Mutating a nanobody against a Mut7-C RNase domain protein

The target is a Mut7-C RNase domain-containing protein from the bacterial candidate phyla.

Target sequence: MPNRKRSPAFVADAMLGKLTRWLRLLGAKVFFSESKNDDDAIKQAVKEKAVLLTRNEALAQKAGDYAKTVLFKTNDSFEQLRIVMRKFGLKANGAQSFALCPKCGGKIKRIVKAKVESRVFPRVFEQQRLFWACGKCKQIYWKGSHFKKITKKLEAIKRNASNRKTK

The site takes in a helical face (K18, R21, W22, L25), the stretch from S118 to V124, and a strand (Q139 to K143) that leads through a short loop to F147 and I150.

Starting nanobody: QVQLQESGGGLVQAGGSLRLSCTYSGQTRNINELGWFRQAPGKERETVATIFVDKGKAQYADAVKGRFTISRDNAKDTVYLEMNSLKPEDTAVYYCASGSRGVLELGTLNWGQGTQVTVSS

Predicted complex (target, then binder):
Amino acid sequence: MPNRKRSPAFVADAMLGKLTRWLRLLGAKVFFSESKNDDDAIKQAVKEKAVLLTRNEALAQKAGDYAKTVLFKTNDSFEQLRIVMRKFGLKANGAQSFALCPKCGGKIKRIVKAKVESRVFPRVFEQQRLFWACGKCKQIYWKGSHFKKITKKLEAIKRNASNRKTK
Amino acid sequence: QVQLQESGGGLVQAGGSLRLSCTYSGQTRNINELGWFRQAPGKERETVATIFVDKGKAQYADAVKGRFTISRDNAKDTVYLEMNSLKPEDTAVYYCASGSRGVLELGTLNWGQGTQVTVSS
């Protein structure tokens, strides 16, 4: 079977919670490290053959011989996302389809609307037609009123990443 | 994330009263709705009462109208369910829930662990 190269897995430290949720939404596997011990993040990156994401310069320097590492100089999670998407060719491949659970990284699938009636607020049930559920943590998701705006931003990043190689 | 912790459940005789409390913490600024749900043995989880954070408007399931009151204390980040005139059919695990749109502008629900209410006849 033909195999497309998929994005690598990532290890993200505790400072990168928003970035982690963005990456999971795009389908990237992210191990979120809550440990304050730098060695734990490096060990996990080596174990999982994952790219280490951090804002901590000392951690990045320590990890450099053991795991591929991206050091962010910005606190802006959207700019961090841009950097990762460009470096690893991540696509905003229909963020509307929810590849992975932003909360836990588990697999998400559509759930029939009728099955969530008792598990969401009545107003949400009335207003929303489509729902998704995580098979691991059971979190139910739906697309909020600003989701289209975020999707448009993600499409812009995808287009820019695609254009970089022609230069 | 929003963390939710319920308390105040217990055993009560029919006709009695209980007050449930739910404290919420974490990324609470994006919460736009809070509520109580319940699940009786062998039944599906169902809505009991909800309250909008910004206007304080409450909504109730028909089965509890006039008997239950949902309220919120903004200073304590706590939502309450006052349960009066309790009936054996109110026996259930009661769950606190929050609705947010701060997870990448995705709507999400967060759940507490639940507190048992048992109403004896």
């Amino acid at each position: 079977m033909p195999n497309r190269k998929r994005s690598p897995a990532f290890v993200a430290d505790a400072m990168l919670g928003k970035l982690t949720r963005w990456l999971r939404l795009l389908g990237a596997k992210v191990f979120f490290s809550e440990s304050k011990n730098d060695d734990d993040a490096i060990k996990q990156a080596v174990k999982e053959k994952a790219v280490l994401l951090t804002r901590n310069e000392a951690l990045a320097q320590k990890a450099g011989d053991y795991a591929k590492t991206v050091l962010f100089k910005t606190n802006d999670s959207f700019e961090q996302l841009r950097i990762v998407m460009r470096k690893f060719g991540l696509k905003a491949n229909g963020a509307q389809s929810f590849a992975l659970c932003p909360k836990c990284g588990g697999k998400i699938k559509r759930i029939v609307k009728a099955k969530v009636e008792s598990r969401v607020f009545p107003r949400v049930f009335e207003q929303q037609r489509l729902f998704w559920a995580c098979g691991k943590c059971k979190q139910i998701y739906w697309k909020g009123s600003h989701f289209k705006k975020i999707t448009k931003k993600l499409e812009a990043i995808k287009r820019n990443a695609s254009n970089r190689k022609t230069k | 994330q929003v963390q939710l912790q319920e308390s105040g459940g217990g055993l009560v005789q029919a006709g009695g009263s209980l007050r449930l409390s739910c404290t919420y913490s974490g990324q609470t600024r994006n919460i736009n709705e809070l509520g109580w749900f319940r699940q009786a043995p062998g039944k599906e989880r169902e809505t009991v009462a909800t309250i909008f954070v910004d206007k304080g408007k409450a909504q109730y399931a028909d089965a509890v109208k006039g008997r239950f009151t949902i309220s919120r204390d903004n200073a304590k980040d706590t939502v309450y369910l006052e349960m009066n005139s309790l009936k054996p059919e109110d026996t259930a695990v009661y769950y606190c829930a929050s609705g947010s749109r701060g997870v990448l502008e995705l709507g999400t629900l967060n759940w507490g662990q639940g507190t048992q209410v048992t109403v004896s006849s």

Structures and binding outcomes here are all computed, not measured. Numbering is sequential along each chain, and mutations are always in the nanobody. Each design is compared with the baseline, the best design so far. The starting nanobody has no reliably placed binding mode.

1. The E33F variant shows reduced predicted binding. It trades a CDR1 acid for an aromatic ring, but neither version docks convincingly, so there are no contacts to explain the drop. The baseline stays.

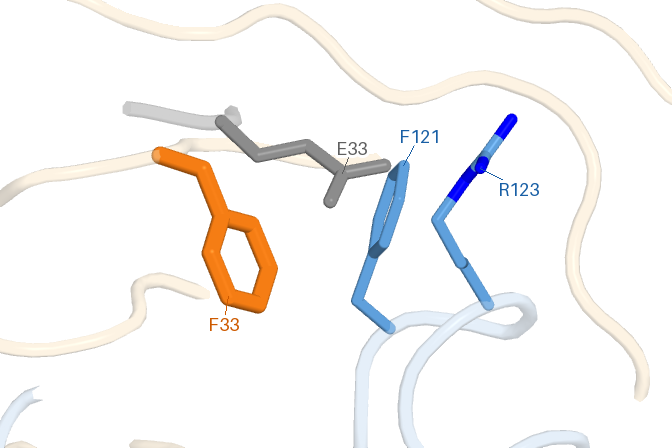
E33F beside target F121 and R123, with the old side chain gray, the new one orange and target residues blue. Dashes in these pictures mark polar contacts in a single prediction; the discussion ignores those that don't recur across predictions.

2. Once E33R is in the sequence, affinity is expected to be lower. Reversing the charge still leaves the nanobody without a settled position, so the cause is again unclear. We keep E33.

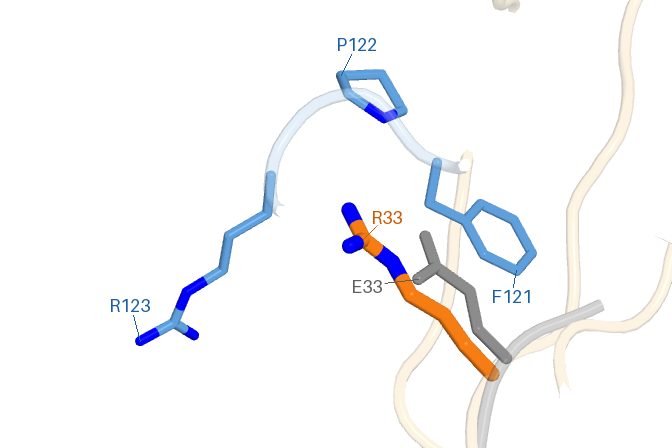
E33R with target F121, P122 and R123.

3. The L104P variant is predicted to bind more tightly than the baseline. A defined complex now appears, with this CDR3 proline resting against target W22, L25 and P102. Proline restricts the backbone and offers a compact nonpolar ring, so it may hold the loop in a shape that suits this hydrophobic patch. L104P is carried forward.

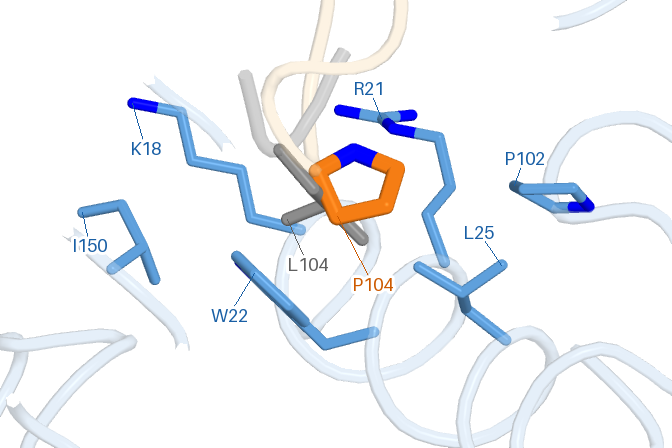
L104P among target R21, W22, L25 and P102.

4. G99E makes predicted binding stronger. The CDR3 glycine only grazes target F121, whereas glutamate lies against F121, V124 and W142 and forms a salt bridge with R123. It probably helps twice over, its methylenes covering nonpolar surface and its carboxylate meeting a positive charge. G99E joins the baseline.

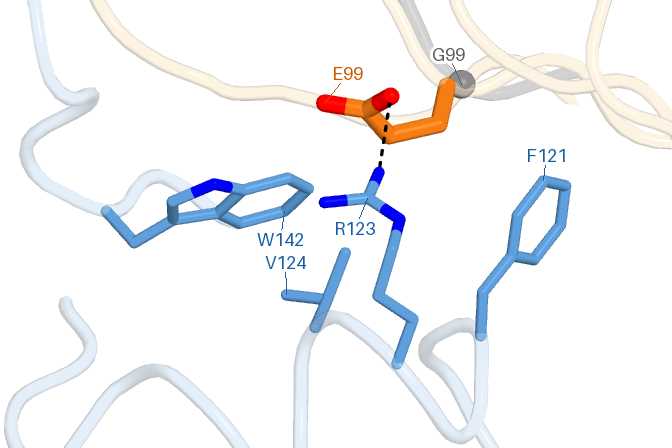
G99E with target F121, R123, V124 and W142.

5. The G35L variant shows greatly reduced binding in the prediction. G35, in CDR1, just brushes target F121, and with leucine there the complex is no longer reliably placed. I suspect there is too little room for a large side chain. Glycine stays.

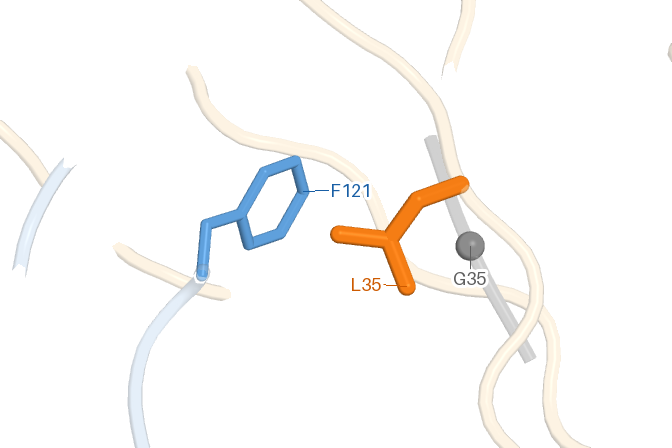
G35L next to target F121.

6. With E33A in the sequence, affinity is expected to be about unchanged. Alanine keeps the contact with target F121 but gives up a salt bridge to R123, while nanobody L106 picks up target P102. That bridge seems dispensable, perhaps because nanobody E99 already pairs with the same arginine. The baseline keeps E33.

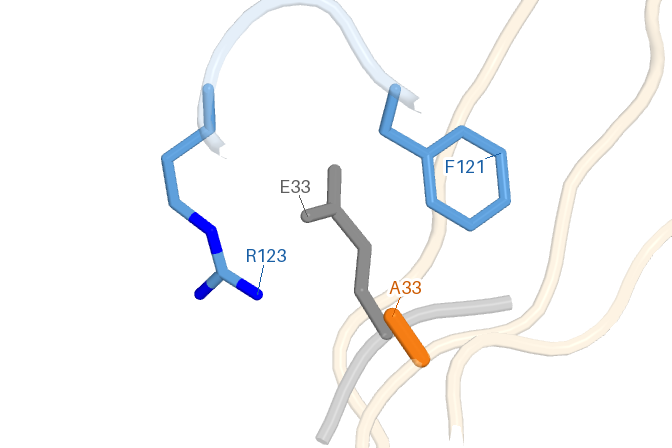
E33A with target F121 and R123.

7. The L109V variant forms a tighter predicted complex than the baseline. Both CDR3 residues sit against target V120, F121 and W142 and make a backbone hydrogen bond to Q139. Elsewhere, nanobody P104 gains target R21 and nanobody F37 loses target V120. Valine favors an extended backbone, which may suit a position beside the target strand, though the contacts alone do not explain the gain. We keep L109V.

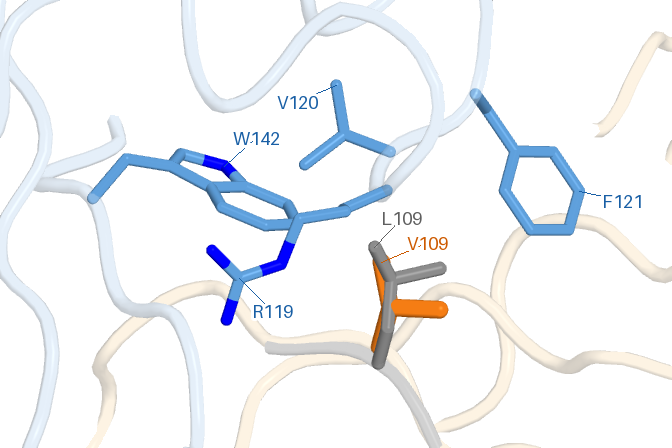
L109V against target V120, F121 and W142.

8. E105L makes little difference to predicted binding. The CDR3 glutamate lies on target H146 and I150; leucine contacts L25, F147 and I150 and adds a main-chain hydrogen bond with G144. Nanobody E44 gains a hydrogen bond to target S118, but nanobody R101 loses target H146, and V103 loses target K18 and R21. The gains and losses may simply cancel, and E105 stays.

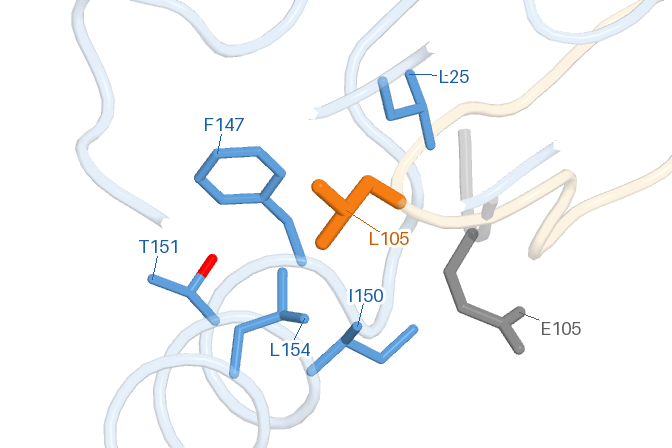
E105L with target L25, F147 and I150, the old binder laid onto the new pose.

9. The V103L variant shows essentially unchanged predicted binding. In CDR3, valine touches target K18 and R21, while leucine touches only R21. The extra carbon finds no new partner, and the baseline stands.

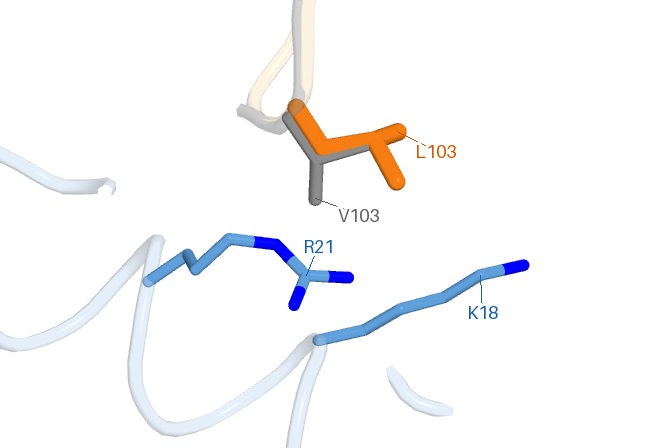
V103L beside target K18 and R21.

10. Once A97P is introduced, modelled affinity is about the same. Alanine and proline both contact target F121 from the base of CDR3, and nanobody F37 regains target V120. Either small nonpolar residue appears to serve, and we stay with alanine.

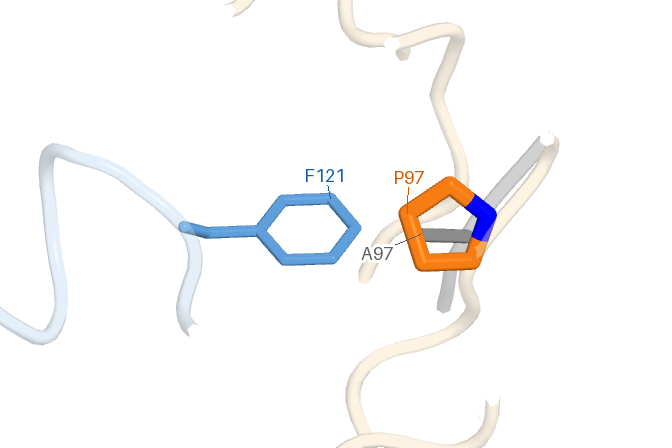
A97P next to target F121.

11. The S98Q variant is predicted to bind more tightly than the baseline. This CDR3 position hardly reaches target F121 with either residue, so the effect is probably indirect. Nanobody E105 gains a main-chain hydrogen bond with target G144, and nanobody V103 gains target W22. Against that, nanobody V103 and P104 lose contact with target R21, nanobody R101 leaves target H146, and nanobody R29 approaches the like-charged target K18. The loop may be seated better overall, and S98Q is carried forward.

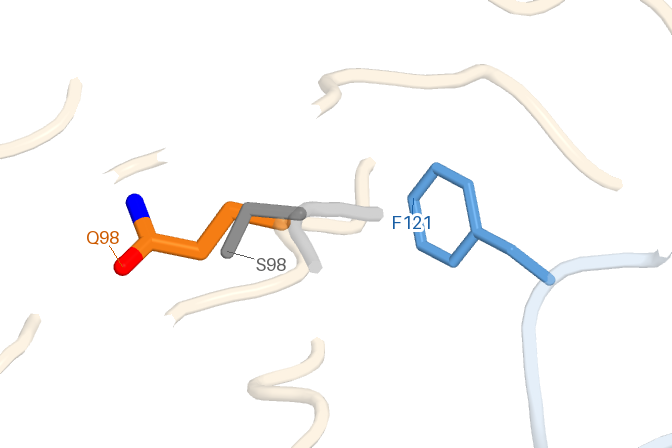
S98Q near target F121.

12. T50S + L106I + T108N makes predicted binding weaker. In CDR2, S50 still touches target F121, and in CDR3, I106 keeps the leucine's partners, target L25, F98, Y141 and F147. N108 stays on target Y141 but loses the threonine's hydrogen bonds to Q139 and the I140 backbone. That loss is the likeliest cause, although the three mutations are not separated here. None is kept.

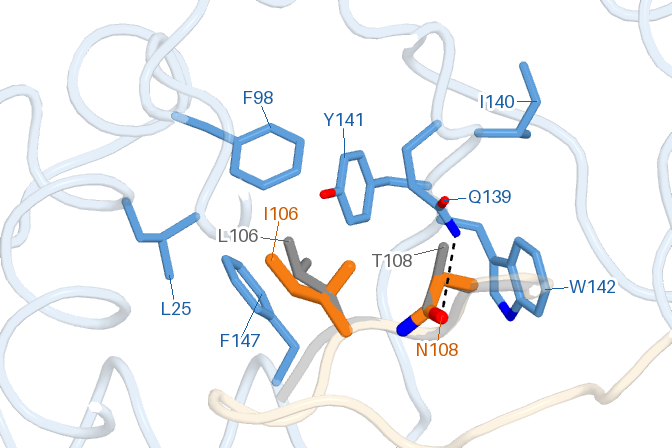
L106I + T108N with target L25, F98, Q139, I140, Y141 and F147.

13. The E105D variant shows about the same predicted binding. The shorter acid keeps the main-chain bond with target G144, but moves from F147 and I150 onto G144 and H146, hydrogen bonding to the S145 and H146 backbone. Nanobody P104 takes over the vacated surface, while V103 loses target K18. Since leucine is also tolerated, position 105 seems undemanding about its side chain. E105 remains.

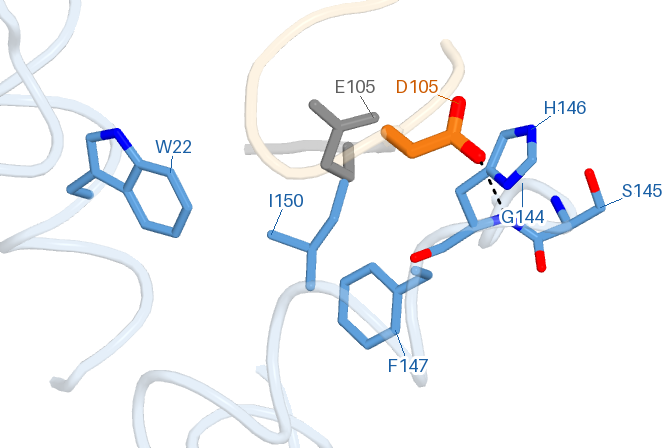
E105D with target G144, S145, H146, F147 and I150.

14. With T108W in place, affinity is expected to be far lower. Threonine hydrogen bonds to target Q139 and the I140 backbone and lies against Y141; with tryptophan, no dependable complex emerges. The indole is probably too bulky and cannot stand in for the hydroxyl, which fits the bonds lost with asparagine. T108 stays.

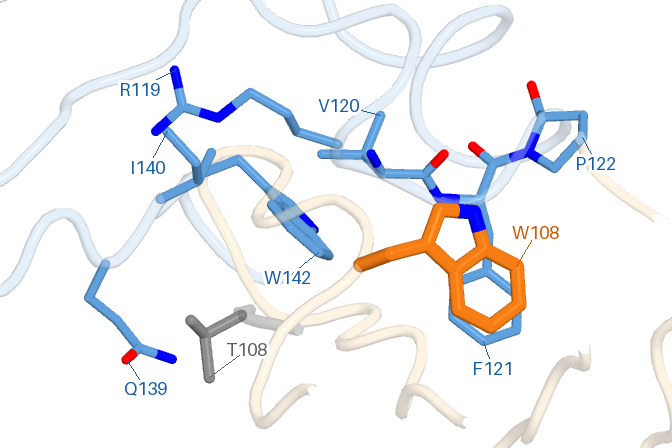
T108W with target Q139, I140 and W142, the variant laid onto the earlier design's pose.

15. The G107S variant forms a looser predicted complex than the baseline. Serine preserves this CDR3 position's main-chain hydrogen bond with target W142 and adds contact with that residue. However, nanobody V103 loses target W22, P104 trades target L25 for R21, and E105 loses its bond with target G144. A small local gain seems to come at the cost of unsettling the loop, and the mutation is dropped.

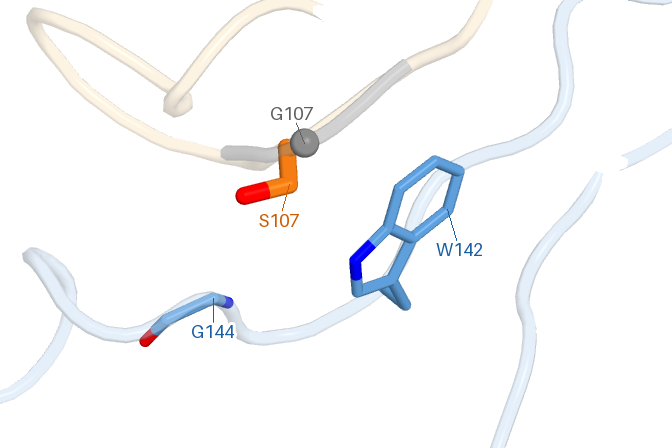
G107S with target W142 and G144.

16. G102V + V103L + G107Y makes predicted binding stronger. Nanobody position 102, previously without a steady contact, now meets target P102 and Y141 and makes a backbone hydrogen bond to R21. L103 gives up the valine's bond to R21 and contact with K18, and lies across target R21, W22 and L25. Y107 keeps the main-chain bond with target W142 and rests on W142 and G144, so glycine is not required there. Nanobody E105 also gains bonds to the target S145 and H146 backbone, and R29 moves away from target K18, though nanobody E99 and P104 each lose a contact. Broader nonpolar coverage plausibly explains the gain, but no single mutation can take the credit, and V103L alone was neutral earlier. All three are carried forward.

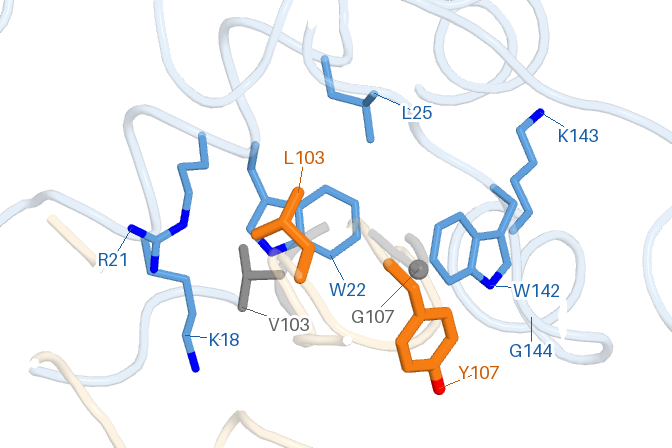
V103L + G107Y with target R21, W22, L25, W142 and G144.

17. The G35L variant, made on this newer baseline, shows sharply reduced predicted binding. This time the complex holds and leucine presses on target F121, but nanobody T50 loses its contact with that ring. As before, crowding is the likely problem, and glycine stays.

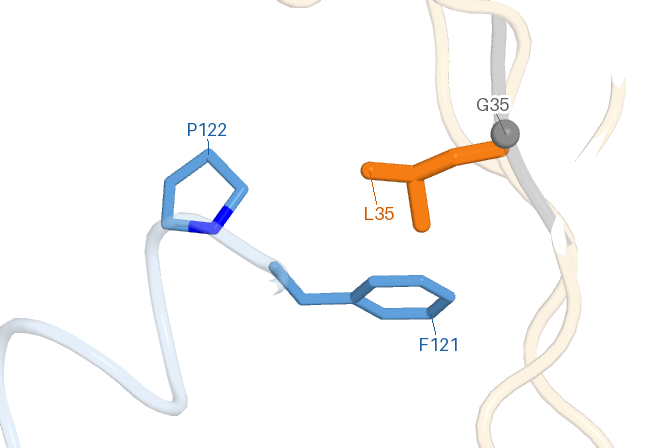
G35L with target F121 and P122.

18. Once L103Q is in the sequence, affinity is predicted to be lower. Glutamine keeps the contacts with target R21, W22 and L25 and adds a hydrogen bond to R21, while nanobody V109 gains a backbone bond to target Q139. Those bonds may not repay the cost of putting a polar amide against tryptophan and leucine. L103 is retained.

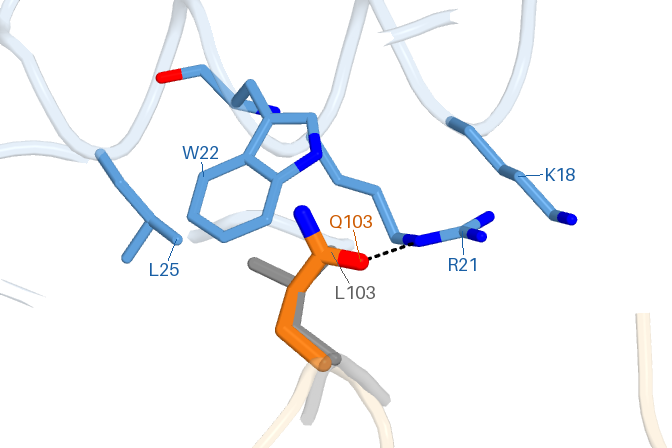
L103Q with target K18, R21, W22 and L25.

The best design is the one from step 16, carrying S98Q + G99E + G102V + V103L + P104 from L104P, together with G107Y + L109V. All lie in CDR3, and the result is a confidently modelled interface with far better predicted binding than the start.

Final nanobody: QVQLQESGGGLVQAGGSLRLSCTYSGQTRNINELGWFRQAPGKERETVATIFVDKGKAQYADAVKGRFTISRDNAKDTVYLEMNSLKPEDTAVYYCAQESRVLPELYTVNWGQGTQVTVSS

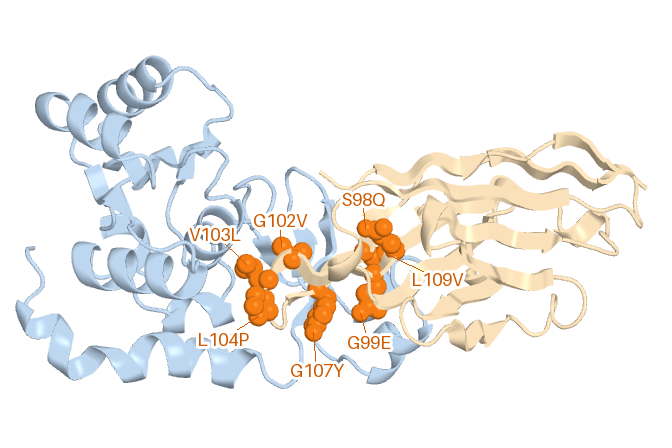
The whole final complex, with the target pale blue, the nanobody pale orange and side chains that differ from the start as orange spheres.

For this target, the predictions favor a CDR3 that covers nonpolar surface and hydrogen bonds along the strand. On the helical side, they favor proline at nanobody 104 against target W22, with aliphatic residues at 102, 103 and 106 covering target W22, L25, F98, P102 and Y141. Along the strand, they favor threonine at nanobody 108 for target Q139 and I140, plus main-chain bonds from nanobody 105 and 107 to target G144 and W142. Tyrosine suits 107 in combination with V102 and L103.

Target F121 is surrounded by nanobody E33, F37, T50, A97, E99 and V109. Here the predictions favor an acid at 99 to pair with target R123, a compact hydrophobe at 109 and glycine at 35, with glutamine at 98 apparently helping indirectly. Positions 97 and 105 accept some variation, as does 33 with alanine. The changes to avoid are bulk at 35 or 108, a polar amide at 103, serine at 107 and, on weaker evidence, phenylalanine or arginine at 33.